# Minibinder variants against a DUF6950 family protein from Euryhalocaulis caribicus

The binder covered a patch of the target made of short helical stretches and the loops that follow them, a surface with many acidic side chains and a few arginines. The target was a DUF6950 family protein from Euryhalocaulis caribicus, possibly a single domain of it. All structures and binding effects described here were computed, not measured.

Target sequence: MKRREDWEQRLHAWHRETLNVPHDWGRNNCAFRAAGAIKAMTGEDLAKGFRVKVRSKKGFTKLMRDEGWDTLEDIADAFLTRTERPLRGDLVMLEGPNGDFFGIKVGKTAVGPTQRGLEHVSMLQMKAAWRVGENA

Starting binder, 63 residues: MSNLTPEIEAEDALLERLRAEVAADPSEENLAKLREARERNVELRREQIRLRKEDRKAIDAAQ

Here is the predicted structure of the unmutated complex.
Amino acid sequence: MKRREDWEQRLHAWHRETLNVPHDWGRNNCAFRAAGAIKAMTGEDLAKGFRVKVRSKKGFTKLMRDEGWDTLEDIADAFLTRTERPLRGDLVMLEGPNGDFFGIKVGKTAVGPTQRGLEHVSMLQMKAAWRVGENA
Amino acid sequence: MSNLTPEIEAEDALLERLRAEVAADPSEENLAKLREARERNVELRREQIRLRKEDRKAIDAAQ
């Protein structure tokens, strides 16, 4: 997949729109939110085939089990390639007080869901990163 | 269930060594070794996911 020419503007618009979307295991869980950000940047929805299968937390747990995913990292590994040097727009996993979560690197921070909502989180909390878009 | 965890741990250790080698000497040879090790790591992790998926499918079919 490739990033769109205006991927930065589209990512910003997606983040603004996501701030106003309530938590919903079918639409706005951590993994589906990350897939939405990637779709905004690239046009490709990595969650497309899975969104119809998930209507609850229990449904998401069942999906992960059925796909062989034990962790959120496994989900990202299934679709993307790890990088040691994330760039702006790359997917990152961050450690928080309520567990690990996905964010998108925007600079010295990543944007992702926290206990207080969608916030900038320091990249010092990063545990793993995946490239979004083709490598040169 | 097949278990690729030891292989993934060994490839993670190799990646750490190769990252240090590239940091000290970013030659084309060392960069190529690092790229190849990343590719193997991706393939091992995806293979473990496939094996888990098949094991769980088989367990579910037996119940």

The binder's second helix lay along target residues 65 to 84, and R19 reached in from the first helix. Every change below fell on that second helix unless noted. Each mutant was made from, and compared with, the reference, meaning the best design up to that point.

Mutant 1. With R45L+K53M in place, the reference was predicted to be by far the better binder. Binder K53 had formed a salt bridge with target E67, while R45 sat near the like charge of target R82. The mutant could not be placed reliably, so any relief of that repulsion was apparently outweighed by the cost of losing one or both basic side chains.

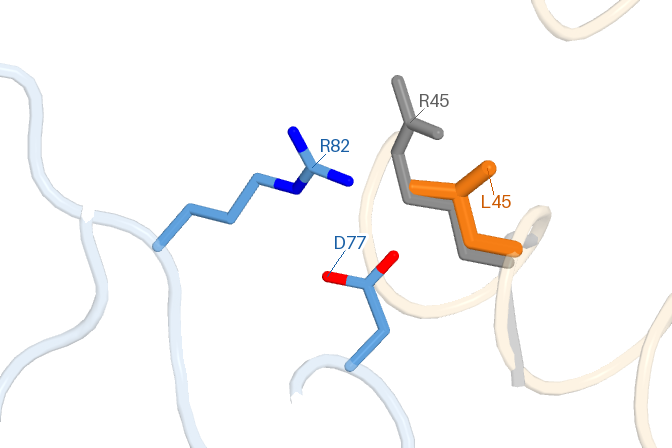
R45L overlaid on the earlier pose near target D77 and R82, with the old side chain gray, the new one orange and target residues blue. Throughout, dashed lines are the polar contacts of just the one model drawn; the text counts only contacts that most of the models share.

Mutant 2. After R46Q+I49N, the complex was predicted to form much less readily. Binder R46 had hydrogen-bonded to the backbone of target D77 and L80, and I49 had rested against target W69 and D74. No dependable pose emerged. Glutamine may have been too short for those bonds, and asparagine too polar beside the tryptophan.

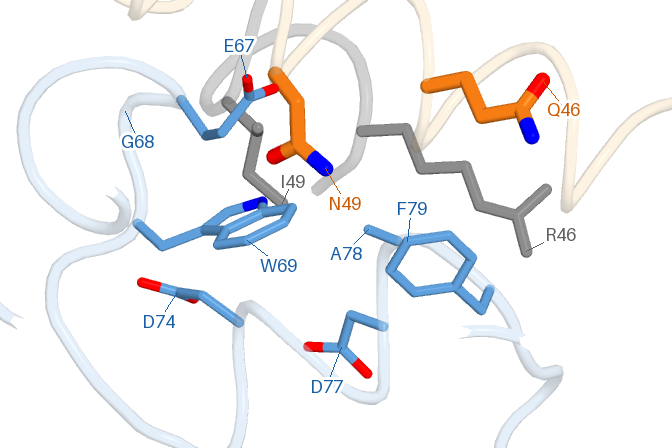
R46Q and I49N beside target W69, D74, D77 and A78.

Mutant 3. The R46E+R52I variant's computed affinity was far lower than the reference's. Binder R52 had bridged to target D70 and D74 and hydrogen-bonded to the G68 backbone, none of which isoleucine can do. Glutamate at 46 could not donate hydrogen bonds to backbone carbonyls either. The binding mode became uncertain, and either loss could have been responsible.

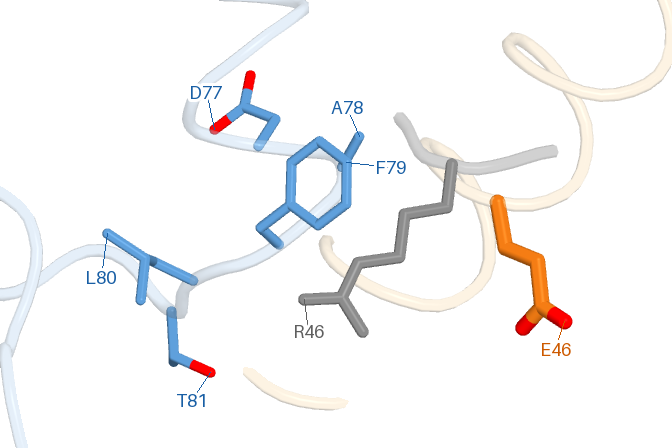
R46E superimposed on the earlier pose, with target D77, A78 and L80.

Mutant 4. When R38W+R46E+I49K was introduced, predicted binding declined sharply. The changes removed binder R38's salt bridge to target E84, took away R46's backbone bonds and put a charge where I49 had met target W69. With no trustworthy pose, their effects could not be separated.

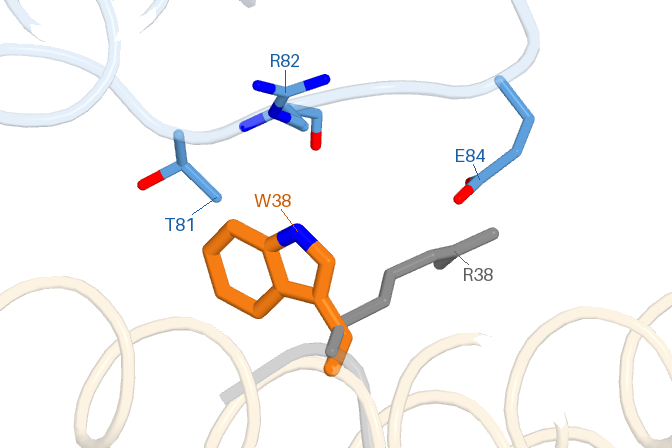
R38W laid onto the earlier pose, near target T81, R82 and E84.

Mutant 5. The modelled affinity of R19Y+I49Q+R56D came out far behind. R19, on the binder's first helix, had paired with target E84, and R56 with target D70. The model settled on no clear pose. Aspartate at 56 probably turned attraction into repulsion, while glutamine made the contact at 49 polar.

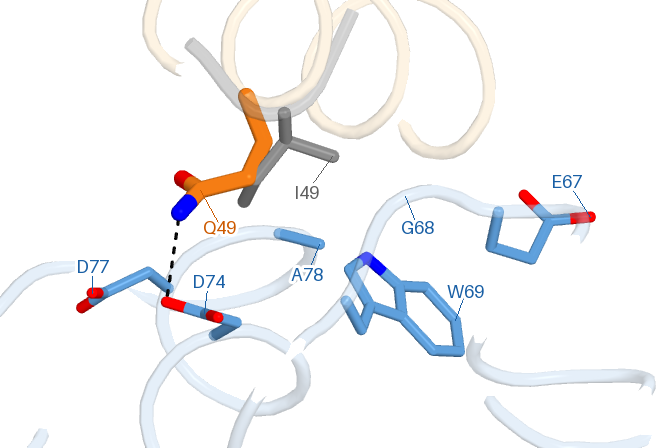
I49Q among target G68, W69, D74 and A78.

Mutant 6. L31W+V42T gave a binder predicted to be tighter than the reference. Binder L31 had made no steady contact, but tryptophan reached target R85, and an aromatic ring is a good partner for arginine. T42 only grazed target T81 and R82, much as valine had grazed T81. Binder L34 gained contact with target E84, while R19 stopped packing there and R38 came near the like charge of target R82. The tryptophan was the more obvious explanation, though it was not tested alone. This mutant became the reference.

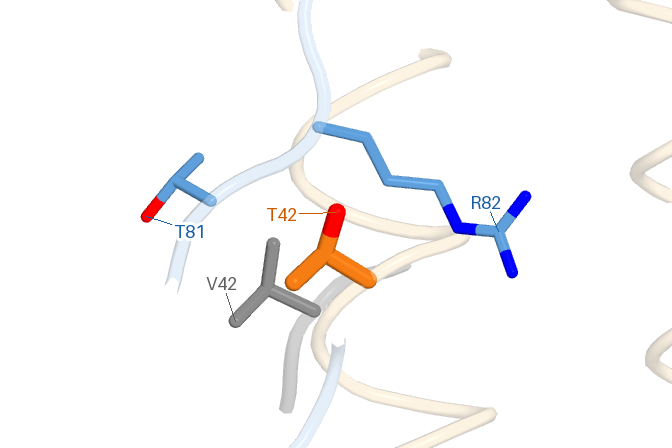
V42T next to target T81 and R82.

Mutant 7. With R19E+R52E in place, the reference was expected to bind far better than the mutant. Both changes reversed a charge facing target acids, E84 for binder position 19 and D70 and D74 for position 52. Repulsion was a likely reason that no reliable pose was found.

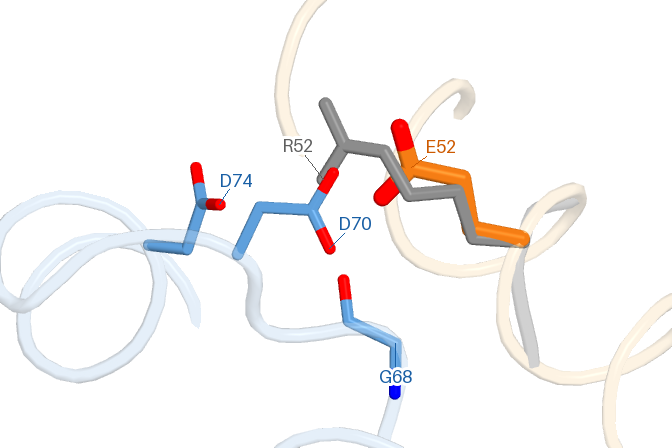
R52E overlaid on the earlier pose, with target G68, D70 and D74.

Mutant 8. After R35E+I49V, the complex was predicted to form more readily. Binder R35 had lacked a steady partner, whereas glutamate brushed target E84 and R85, perhaps suiting the nearby arginine better. Valine at 49 stayed nonpolar and kept contact with target D74, trading W69 for G68. Binder R46 gained packing against target D77, and R45 lost its packing against target R82. These small shifts did not clearly explain the gain. Both changes were carried into the new reference.

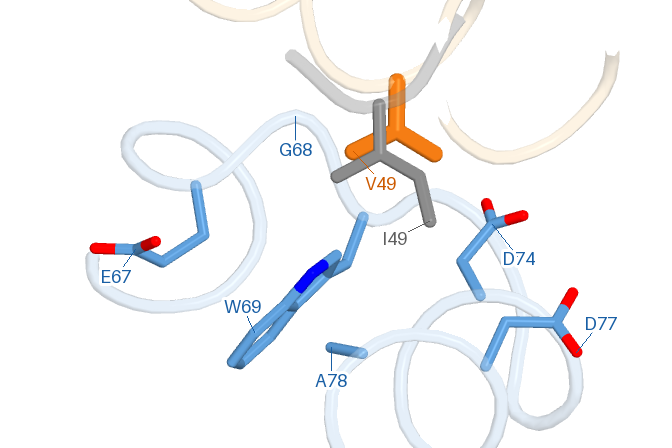
I49V beside target G68, W69 and D74.

Mutant 9. The L34F+E35R+T42N variant's predicted affinity was lower than the reference's. Binder F34 lay against target E84 just as leucine had. Arginine at 35 again found no steady partner, N42 lost threonine's light touch on target R82, and R46 no longer packed against target D77. The result fitted a preference for glutamate at 35 without proving it.

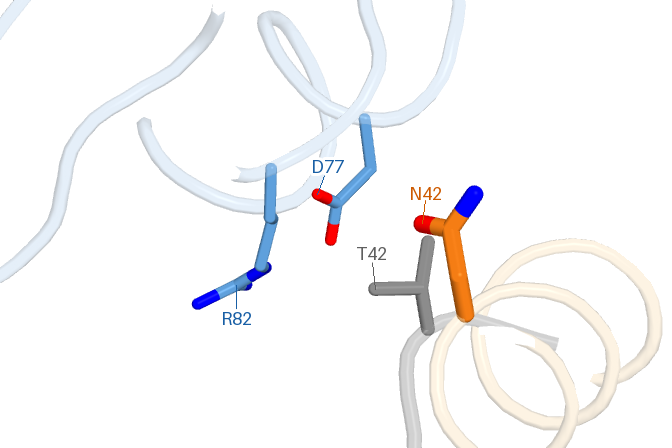
T42N near target D77 and R82.

Mutant 10. When V49A+R52A was introduced, modelled binding declined steeply. The two alanines cut away neighboring side chains that had covered target G68, D70 and D74, including the salt bridges from binder R52. Too little may have remained to hold this part of the helix, and its placement became uncertain.

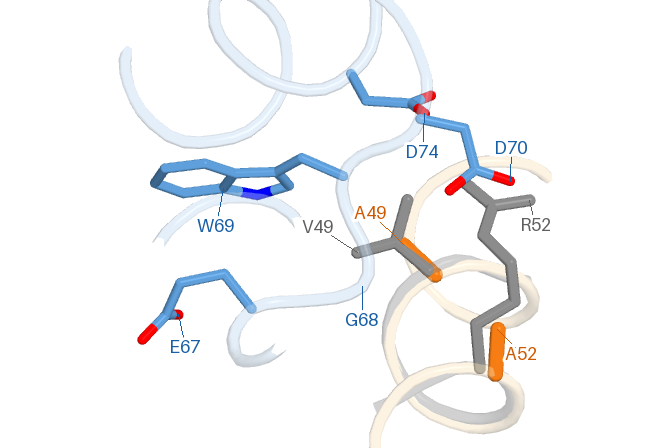
V49A and R52A superimposed on the earlier pose, with target G68, D70 and D74.

Mutant 11. The computed affinity of L34V+R52Q+D60Y came out well behind the reference. Binder L34 had touched target E84, and D60 had paired with target R65. Glutamine at 52 could still donate hydrogen bonds but had no charge to offer target D70 and D74. Lost charge pairing plausibly explained the absence of a credible pose.

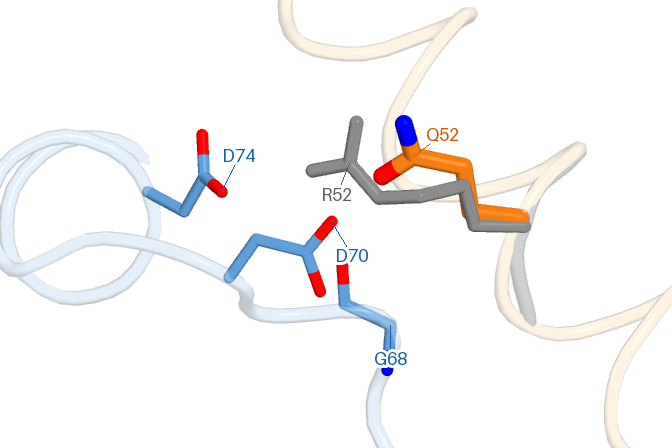
R52Q laid onto the earlier pose, facing target G68, D70 and D74.

Mutant 12. W31L+V49L+D60E gave a binder predicted to be much looser than the reference, although it still had a defined pose. Binder L31 kept contact with target R85, L49 spread across target W69, D74, D77 and A78, and T42 gained a hydrogen bond to the target R82 backbone. However, E60 lost the salt bridge to target R65 while staying near acidic D66. That loss, the missing aromatic ring or leucine's different shape may have mattered, as the broader contact did not bring a better prediction.

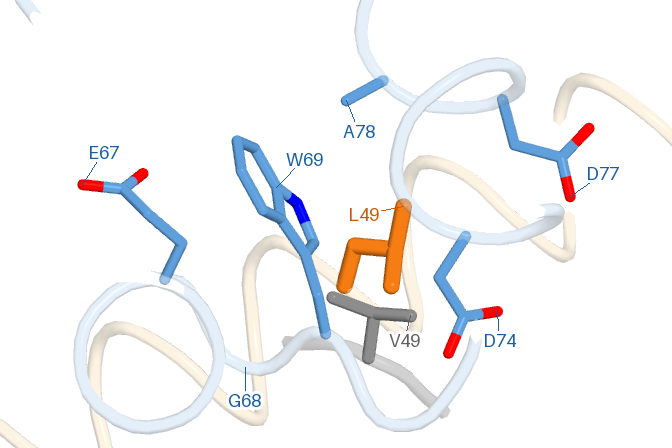
V49L among target W69, D74, D77 and A78.

Mutant 13. With W31Q+R52Y in place, the reference was predicted to be much the stronger binder. Glutamine removed the ring that had lain against target R85, and tyrosine put a bulky, neutral group opposite target D70 and D74. Weakening two widely separated contacts may explain why no convincing pose remained.

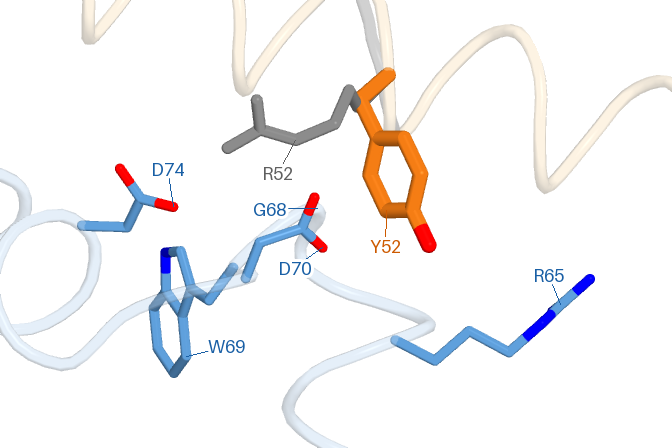
R52Y overlaid on the earlier pose, with target G68, D70 and D74.

Mutant 14. After W31E+R56E, the complex was expected to form far less readily. Binder R56 had bonded to the backbone of target R65 and paired with D70, which a glutamate would probably repel. E31 might in principle have paired with target R85, but the pose was too uncertain to tell.

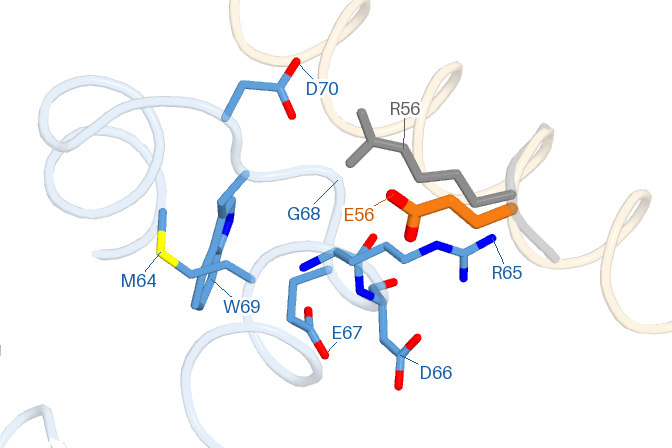
R56E superimposed on the earlier pose, near target R65, D66 and D70.

Mutant 15. The L34N+T42E+R52Y variant's modelled affinity was far lower, and its position on the target was unresolved. Asparagine replaced the leucine lying against target E84, and glutamate brought a negative charge near target D77. Binder R52's salt bridges were also removed again, a loss shared with several other poorly placed mutants.

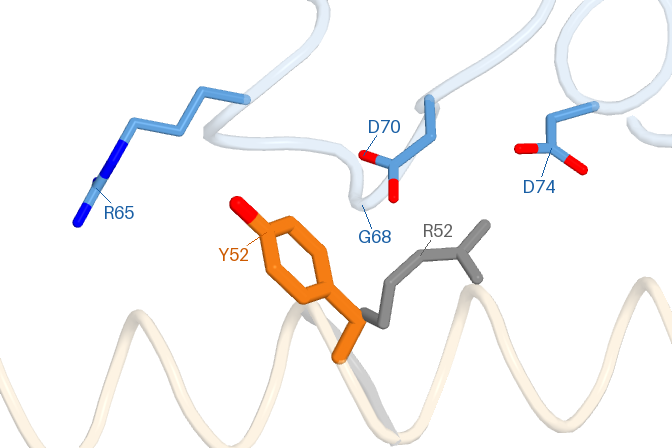
R52Y laid onto the earlier pose, beside target R65, G68, D70 and D74.

Mutant 16. When R38A+E39R+V49I was introduced, predicted binding improved. Alanine at 38 gave up the salt bridge to target E84 but still touched R82, now without a like charge. Binder R39 reached target T81, where glutamate had made no steady contact, and I49 returned to target W69. Elsewhere, binder E28 paired with target R85, W31 extended onto E84, and E35 hydrogen-bonded to T83. The smaller residue at 38 may have let the helix settle closer to this loop, although no change was isolated. All three passed into the new reference.

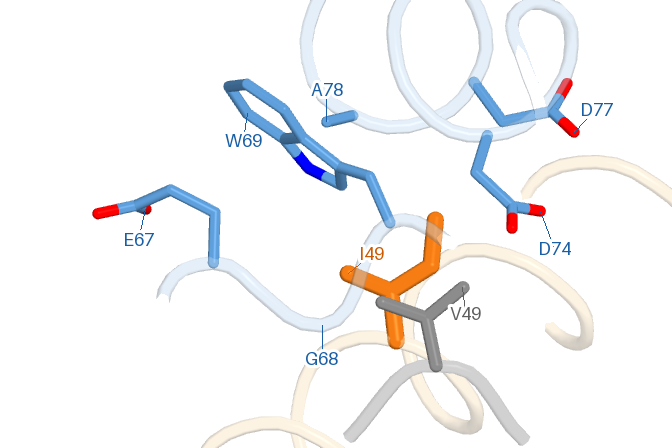
V49I beside target G68, W69 and D74.

Mutant 17. The predicted affinity of T42Y+R56M came out far behind. Binder Y42 made broad contact with target D77 and L80 to R82, exchanging threonine's hydrogen bond to the R82 backbone for one to L80. M56 still lay against target R65 but lost the backbone bond and the D70 salt bridge. Binder E35 gained a salt bridge to target R85 while losing its bonds to T83 and the E84 backbone. The bulky ring may have shifted the helix, adding to the loss at 56.

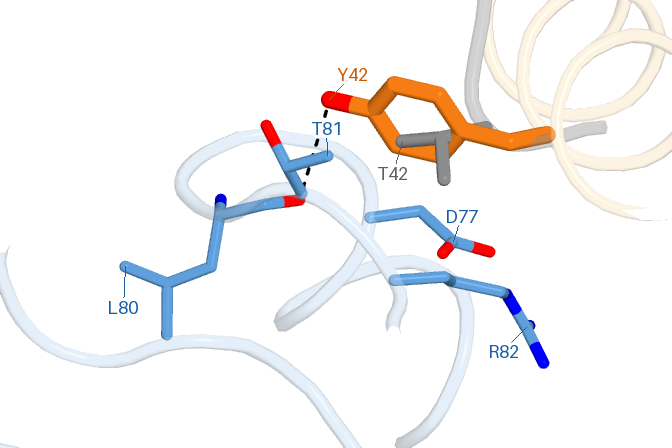
T42Y against target D77, L80, T81 and R82.

Mutant 18. E35R+T42V gave a binder computed to be far looser than the reference, with no reliable pose. Binder E35 had hydrogen-bonded to target T83 and the backbone of E84 and R85, and T42 to the R82 backbone. Arginine is a poor substitute for an acceptor, and valine lacks threonine's hydroxyl. Both had been tolerated in the starting design, so the interface had probably come to depend on these newer bonds.

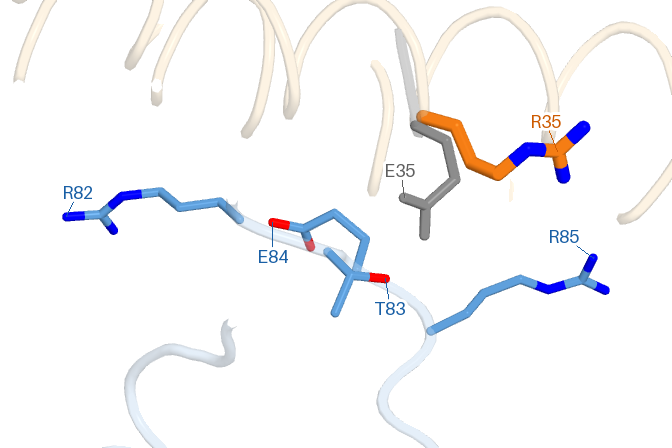
E35R overlaid on the earlier pose, with target R82, T83, E84 and R85.

Mutant 19. With R45K+R46W in place, the reference was predicted to be the better binder by a wide margin. Lysine kept the charge of binder R45, which had rested against target D77. Tryptophan was the more drastic change, being unlikely to reproduce R46's bonds to the backbone of target D77 and L80. It was the likelier cause, but there was no firm pose to confirm this.

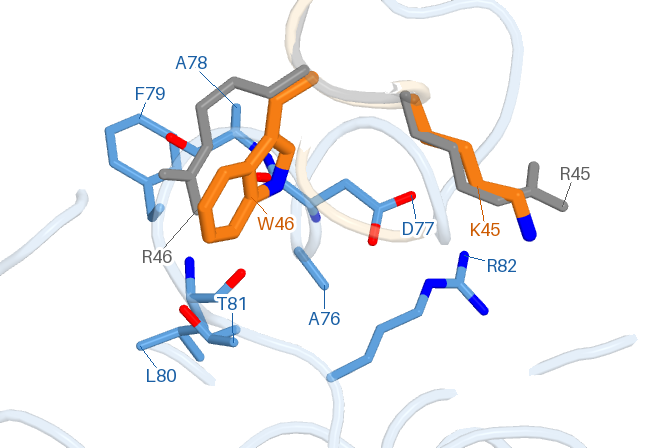
R45K and R46W superimposed on the earlier pose, near target D77, A78, L80 and R82.

Mutant 16 was the best design overall, with a confidently modelled interface and much better predicted binding than the start. Its net changes were L31W+R35E+R38A+E39R+V42T, since position 49 had returned to isoleucine.

Final binder: MSNLTPEIEAEDALLERLRAEVAADPSEENWAKLEEAARRNTELRREQIRLRKEDRKAIDAAQ

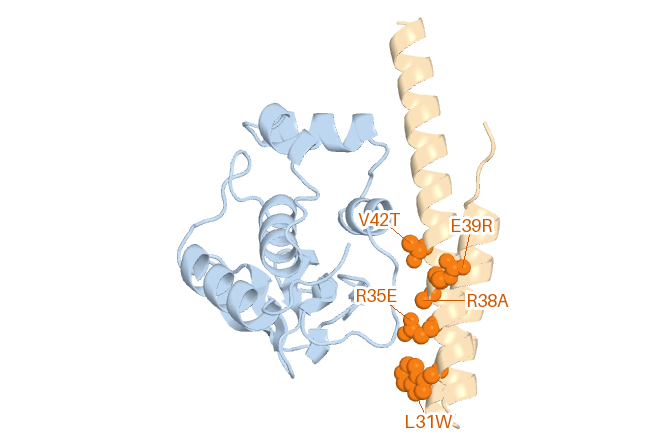
The whole final complex, with the target pale blue, the binder pale orange and the side chains that differ from the start as orange spheres.

Over the target's acidic stretch, the predictions favored arginine at binder positions 46, 52 and 56. R46 bonded to the backbone of target D77 and L80, R52 paired with D70 and D74, and R56 paired with D70. Every mutant that replaced one of them fared far worse, though always alongside other changes. Between them, position 49 suited a beta-branched nonpolar residue, isoleucine or valine, near target W69 and D74. Binder R19, K53 and D60 supplied further salt bridges to target E84, E67 and R65.

Along the target loop from T81 to R85, the predictions favored tryptophan at binder position 31, glutamate at 35 to accept hydrogen bonds, and a compact threonine at 42. Alanine at 38 and arginine at 39 were favored as part of a group. The modelling argued against neutral or acidic replacements for the three central arginines, polar residues at 49, and bulk at 42. It also gave no reason to chase a larger contact area at the expense of well-placed hydrogen bonds and charge pairs.